# Designing a minibinder for citrate lyase acyl carrier protein

The binder covers a helical surface on citrate lyase acyl carrier protein from Candidatus Moranbacteria, where hydrophobic side chains lie among polar and charged ones. It is 93 residues long and meets this surface through its third and fourth helices and the loop between them.

Target sequence: MEIIIKIKERKISTILLQNKKEVDFLNIVEEHSLSEKLLPEIDRLIRKNKLKLEDIEKVTVDSDQEDNFTTTRIAKSVANAWNWNLKNKE

Starting binder: MTKEEARAELEKALEIIEKVESAGAEFSPETVEKLRKIGEKVMNEYLAEEHPKEDERTINMVQGLLVAALEYVEAGDIESTKEIVKMMIALLN

Here is the predicted structure of the unmutated complex.
């Protein structure tokens, strides 16, 4: 199972994939702080699908915006921190 | 240092960042050094210490975010620094 943080047209979606196929998603409409909603929404997506955090093998970012946009950089920071956390569990 | 003290250090950092942002200014070398020292203190005196296994995921996440925040401080990216510091504060509640 994988999660993609997708950024398109100022909308943020978290997408759950199984075998590279989308099985569920949640939209995040962030008009305030991304910091308050991104991680809770990822947790909610995982729990909605009856999964555990260790079932997520990696988190990636798919953005239509360049890395110089703050939203893209924040999403990549979260993905990198998540994937680093998974390595430490090994 | 306690979790509450670490969160207070990060809130000091957030206050500094928000002042610079509201003034429409950039990070001065003095501000960069101050933010760097706060980050190093939290890393060395709280995050790098031993923690219970049930807290390890949160601690490792905050460590990764702190590394990112310090890179944004050095790059002068005020908005990204602010958002990452907010995430760290929220995780330490």

All structures and effects on binding described here are computed, and none has been checked by experiment. Mutations are always in the binder, and each mutant is compared with the parent, the best design up to that point.

## 1. Leu65→Met

Leu65, in helix 3, rests against target Ala81. What does Leu65→Met do?

Prediction: The modelled interface deteriorates, and the parent stays. The mutant has no reliable bound position, so its contacts are unknown. Flexible methionine may fit this spot less well than branched leucine.

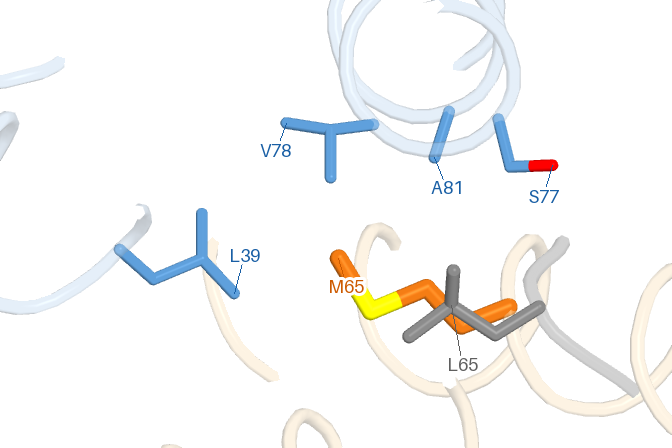
Leu65→Met near target Val78 and Ala81, with the old side chain gray, the new one orange and target residues blue. Only one of the repeated predictions is pictured each time, with dashes for its possible hydrogen bonds; the text counts only contacts that most of the models share.

## 2. Gln63→Val + Met87→Glu

Gln63 in helix 3 touches target Trp84, while Met87 in helix 4 touches target Ser35, Ile74 and Val78. How does Gln63→Val + Met87→Glu fare?

Prediction: The pair is predicted to be harmful and is dropped. The binder cannot be placed with confidence. Putting a charge against hydrophobic Ile74 and Val78 is a plausible cause, although this mutant cannot separate the two mutations.

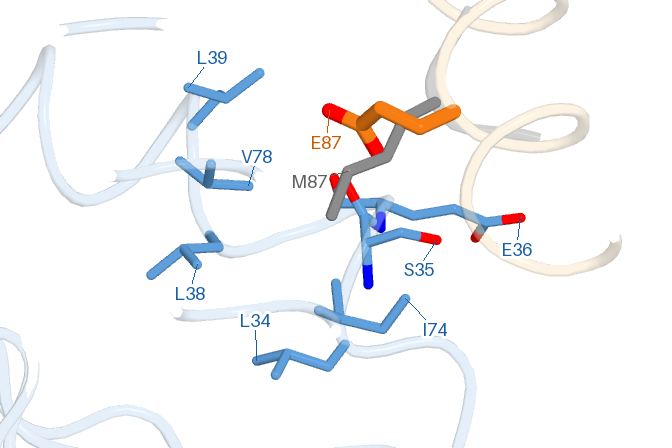
Met87→Glu among target residues including Ser35, Leu39, Ile74 and Val78.

## 3. Leu65→Ala

Leu65→Ala trims the side chain touching target Ala81 to a methyl group. What follows?

Prediction: The mutation is predicted to diminish binding and is not kept. No dependable arrangement of the complex emerges. Alanine is probably too small to fill the space that leucine occupies.

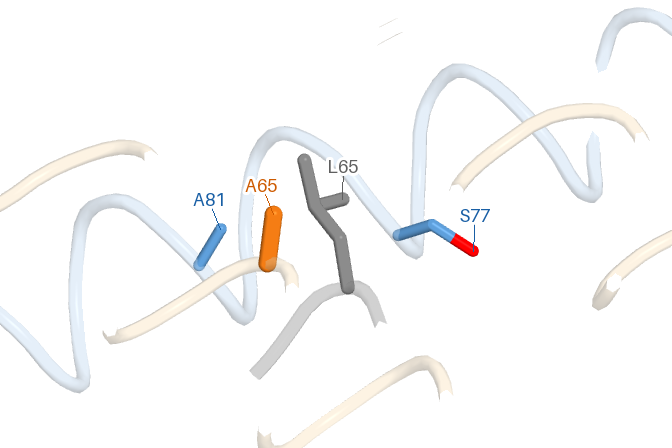
Leu65→Ala beside target Ser77 and Ala81.

## 4. Asn60→Arg

Asn60, in helix 3, lies against target Asn85. What is the effect of Asn60→Arg?

Prediction: The modelled interface is about as good as before, so the parent stays. Arginine keeps the contact and adds a hydrogen bond to Asn85, a gain perhaps offset by the cost of restraining a long side chain.

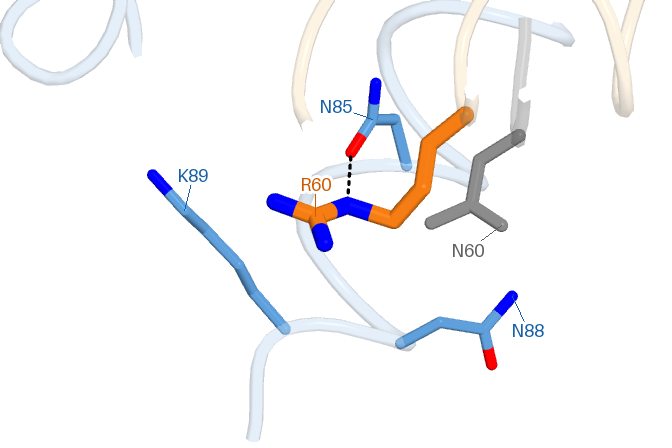
Asn60→Arg with target Asn85, Asn88 and Lys89.

## 5. Tyr72→Glu + Ile84→Val

Tyr72 in helix 3 leans on target Arg73 and hydrogen-bonds to its backbone and to target Ser77. Ile84 in helix 4 touches target Ile74. What comes of Tyr72→Glu + Ile84→Val?

Prediction: The pair is predicted to be harmless, but does not replace the parent. Glu72 forms a salt bridge with Arg73, while Val84 only grazes Ser77. The charge pairing may compensate for the lost contacts.

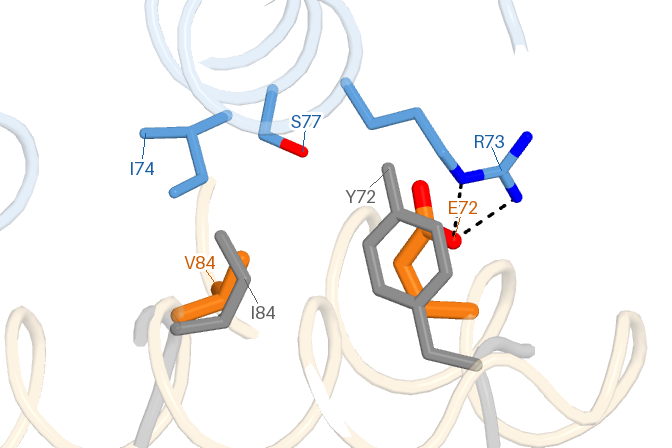
Tyr72→Glu + Ile84→Val with target Arg73, Ile74 and Ser77.

## 6. Ala75→Glu

Ala75, in helix 3, makes no consistent contact with the target. What does Ala75→Glu do?

Prediction: The modelled interface improves, and this mutant becomes the parent. Glu75 forms a salt bridge with target Arg73, and binder Leu65 gains contact with target Ser77. The longer, acidic side chain probably helps by reaching a positive charge that alanine cannot engage.

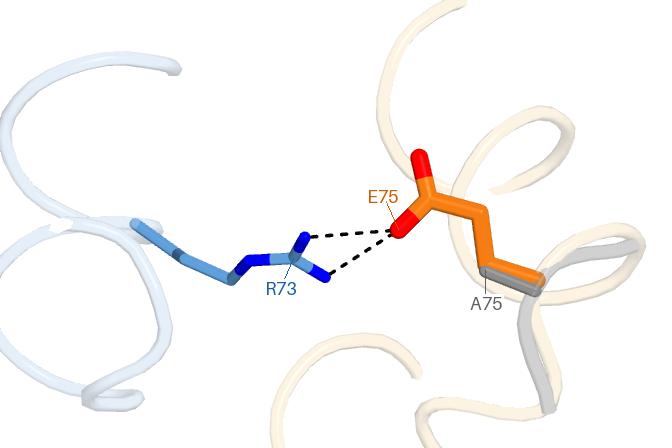
Ala75→Glu beside target Arg73.

## 7. Leu65→Trp

Leu65 now touches target Ser77, Val78 and Ala81. How does the interface respond to Leu65→Trp?

Prediction: Predicted binding is roughly unchanged, and leucine stays. Tryptophan keeps those contacts, reaches target Leu39 and hydrogen-bonds to the Ser77 backbone. Helix 4 gains contacts with target Thr70 and Ile74, but binder Tyr72 loses its hydrogen bonds and binder Met61 leaves target Trp82. The gains and losses appear to cancel.

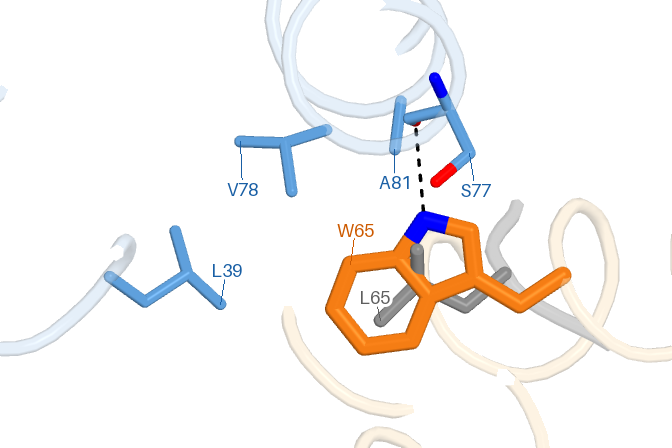
Leu65→Trp with target Leu39, Ser77, Val78 and Ala81.

## 8. Gln63→Val

In this parent, Gln63 only brushes target Trp84. What happens with Gln63→Val alone?

Prediction: The mutation is predicted to be harmless, and the parent stays. Valine settles against Trp84 without evident benefit. Although the parents differ, this points to Met87→Glu as the likelier problem in mutant 2.

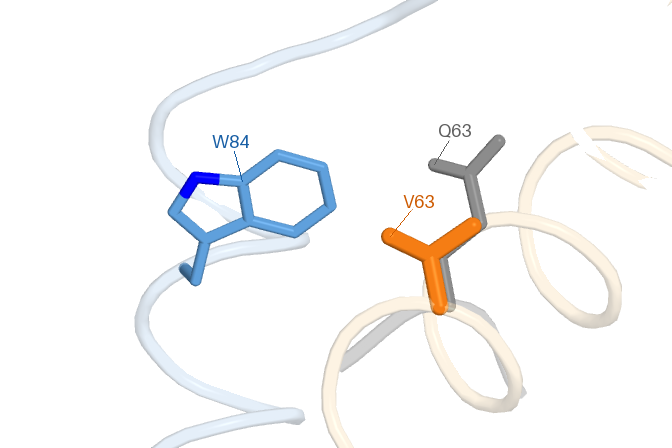
Gln63→Val beside target Trp84.

## 9. Glu83→Met

Glu83, in helix 4, touches target Ser35 and Ile74 and hydrogen-bonds to the serine. What does Glu83→Met bring?

Prediction: The modelled interface holds level, and glutamate stays. Methionine touches both residues and target Leu34. Binder Arg57 gains contact with target Trp82, while binder Leu65 loses target Ser77. Extra packing may balance the missing hydrogen bond.

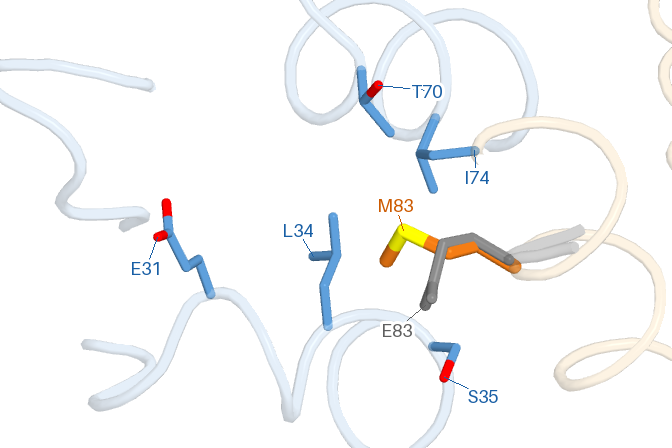
Glu83→Met among target residues including Leu34, Ser35 and Ile74.

## 10. Ala68→Glu

Ala68, in helix 3, just reaches target Ser77. How does Ala68→Glu fare?

Prediction: Little change in binding is expected, so the parent stays. Glutamate lies against Ser77 and hydrogen-bonds to it, while binder Leu65 loses its contact there. One interaction may simply replace another.

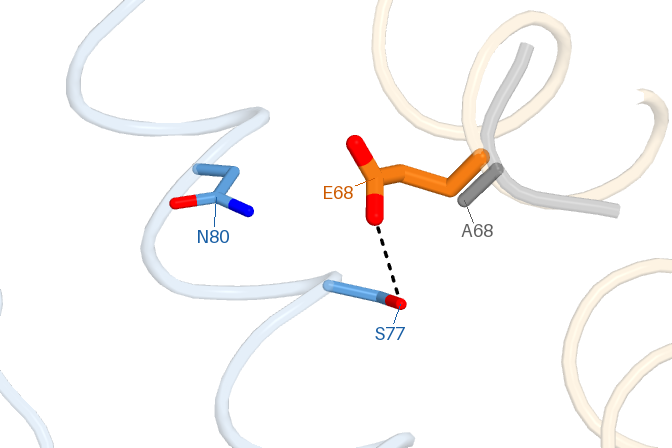
Ala68→Glu with target Ser77 and Asn80.

## 11. Leu65→Lys

Leu65 sits against target Ser77, Val78 and Ala81. What is the effect of Leu65→Lys?

Prediction: The modelled interface deteriorates sharply, and the mutant is dropped. Its position on the target is uncertain. Since bulky tryptophan is tolerated here, burying a charge on a largely nonpolar patch is a likelier explanation than size.

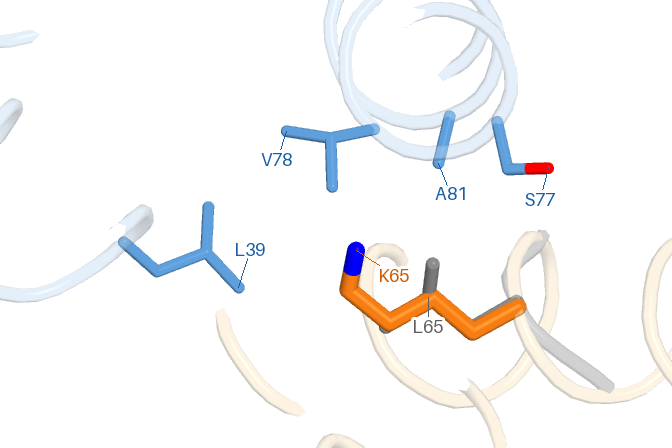
Leu65→Lys laid onto the parent's pose, with target Leu39, Ser77, Val78 and Ala81.

## 12. Met61→Ile + Met87→Trp

Met61 in helix 3 touches target Leu39, Ala81 and Trp82, and Met87 touches target Ser35, Leu39 and Val78. What follows from Met61→Ile + Met87→Trp?

Prediction: The pair is predicted to diminish binding and is not kept. Ile61 retains only Trp82, and Trp87 only Leu39. Binder Arg57 gains a hydrogen bond to the backbone of target Ile56, but binder Leu65 and Glu83 lose packing against target Ser77 and Ser35, respectively. The methionines may follow this surface better, though neither mutation can be singled out.

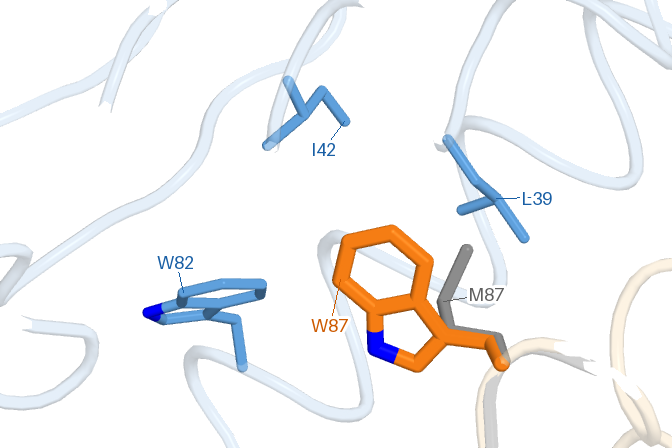
Met87→Trp with target Leu39, Ile42 and Trp82, the parent laid onto the mutant's pose.

## 13. Arg57→Asn

Arg57, in helix 3, touches target Leu53 and hydrogen-bonds through its backbone to target Asn85. What does Arg57→Asn do?

Prediction: The mutation is predicted to boost binding and joins Glu75 in the new parent. Asparagine keeps the Leu53 contact and hydrogen-bonds to target Asn85 and Lys89. A short, neutral amide probably suits these neighbours better than a positive charge near the lysine.

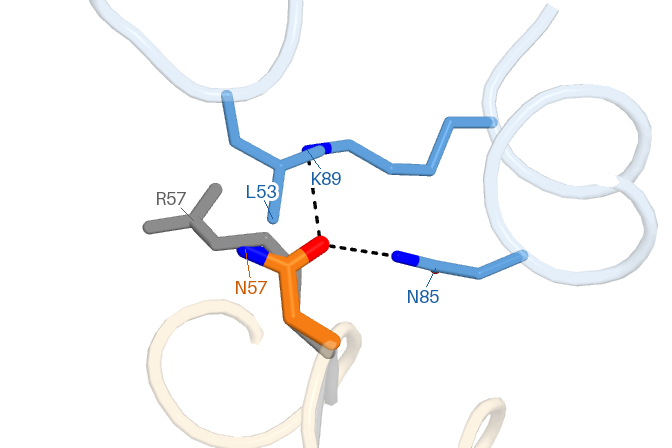
Arg57→Asn with target Leu53, Asn85 and Lys89.

## 14. Met61→Val

Met61 spans target Leu39, Ala81 and Trp82. How does Met61→Val compare?

Prediction: The modelled interface deteriorates, so methionine stays. Valine touches target Leu39 and Asn85 but loses Ala81 and Trp82. Its short, branched side chain seems unable to cover the whole hydrophobic patch.

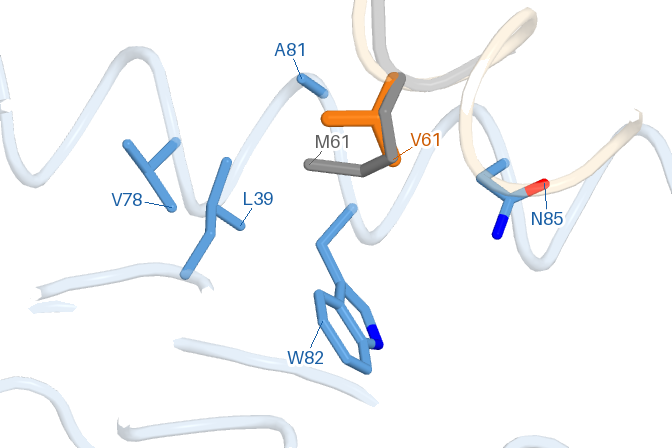
Met61→Val among target residues including Leu39, Ala81, Trp82 and Asn85.

## 15. Met61→Trp + Glu83→Ser

Met61 contacts target Leu39, Ala81 and Trp82, while Glu83 contacts target Ser35 and Ile74. What comes of Met61→Trp + Glu83→Ser?

Prediction: The pair is predicted to be very harmful and is dropped. Trp61 keeps methionine's partners and adds target Val78, Ser83 touches only Ile74, and binder Asn57 loses its hydrogen bond to target Asn85. Crowding by tryptophan, loss of the Ser35 hydrogen bond, or both could be responsible.

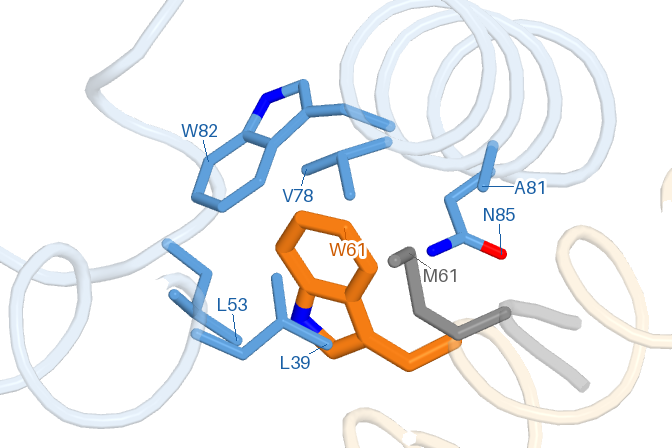
Met61→Trp among target residues including Leu39, Val78, Ala81 and Trp82.

## 16. Asp77→Gln + Lys86→Thr

Asp77, in the binder's loop, forms a salt bridge with target Arg73. Lys86 in helix 4 skims target Ser35 and Glu36. What does Asp77→Gln + Lys86→Thr do?

Prediction: The pair is predicted to diminish binding greatly, and the parent stays. Gln77 touches and hydrogen-bonds to Arg73, but the salt bridges from both Asp77 and binder Glu75 are gone. Thr86 remains marginal. The lost charge pairing is the likelier cause, although neither mutation is tested alone.

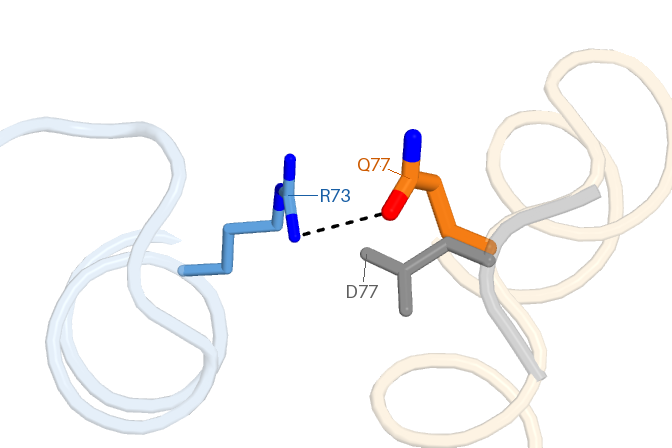
Asp77→Gln beside target Arg73.

## 17. Ala68→Asp + Ser80→Thr

Ala68 grazes target Ser77, and binder Ser80, in helix 4, lightly touches target Thr70, Arg73 and Ile74. How does Ala68→Asp + Ser80→Thr fare?

Prediction: The pair is predicted to be helpful and is carried forward. Asp68 hydrogen-bonds to target Ser77 and Asn80, Thr80 rests against Arg73, and binder Gln63 gains a hydrogen bond to target Trp84. These gains apparently outweigh lost contacts with target Val78, Ile74 and the Arg73 backbone. The credit cannot be divided between the mutations.

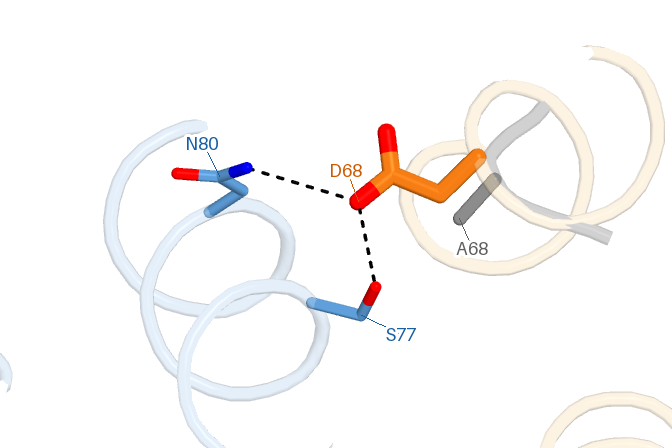
Ala68→Asp with target Ser77 and Asn80.

## 18. Asp68→Ala + Asp77→Trp

Asp68 hydrogen-bonds to target Ser77 and Asn80, and binder Asp77 pairs with target Arg73. What is the effect of Asp68→Ala + Asp77→Trp?

Prediction: The modelled interface deteriorates, and the parent stays. Ala68 scarcely reaches Ser77. Trp77 lies against Arg73 and binder Thr80 gains a hydrogen bond to it, but the salt bridges from binder positions 75 and 77 disappear. Losing either aspartate could explain the result.

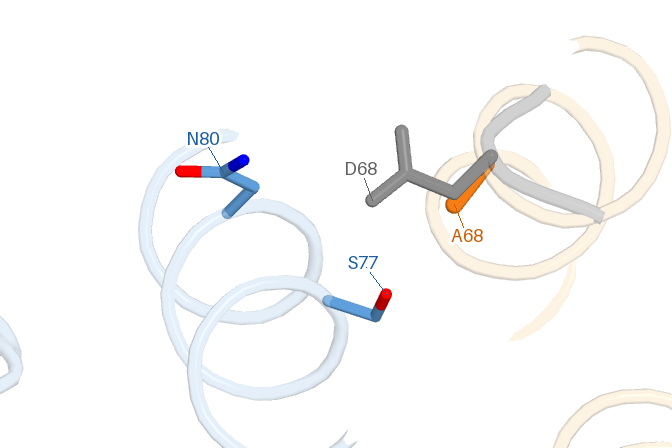
Asp68→Ala with target Ser77 and Asn80.

## What this target wants from a binder

The best design is mutant 17, which carries Arg57→Asn + Ala68→Asp + Ala75→Glu + Ser80→Thr. Its interface is modelled with confidence and is predicted to be far better than the starting one.

Final binder: MTKEEARAELEKALEIIEKVESAGAEFSPETVEKLRKIGEKVMNEYLAEEHPKEDENTINMVQGLLVDALEYVEEGDIETTKEIVKMMIALLN

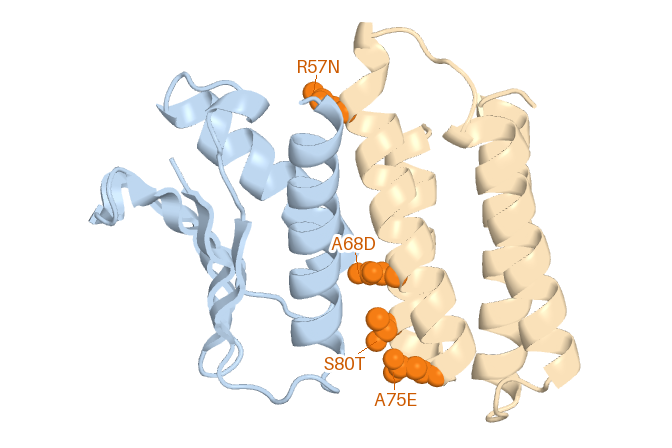
The final complex, with the target pale blue, the binder pale orange and side chains that differ from the start as orange spheres.

The predictions favor a hydrophobic centre, with binder Met61, Leu65, Met87 and Leu91 covering target Leu39, Val78, Ala81 and Trp82. Shape seems to matter as well: position 65 accepts leucine or tryptophan but fares worse with methionine or alanine, and position 61 prefers methionine to valine.

Around that centre, they favor acidic side chains at binder positions 75 and 77 facing target Arg73, and asparagine at 57 facing target Asn85 and Lys89. Binder Asp68 and Thr80 are favored as a pair. The single mutations at 60, 63 and 83 make little predicted difference, so an added contact does not guarantee a gain.

The predictions argue against lysine at binder position 65 and against shrinking 61 or 65. Less certainly, because the evidence comes from paired mutations, they also disfavor glutamate at 87, tryptophan at 61 or 87, and removing the negative charge at 77.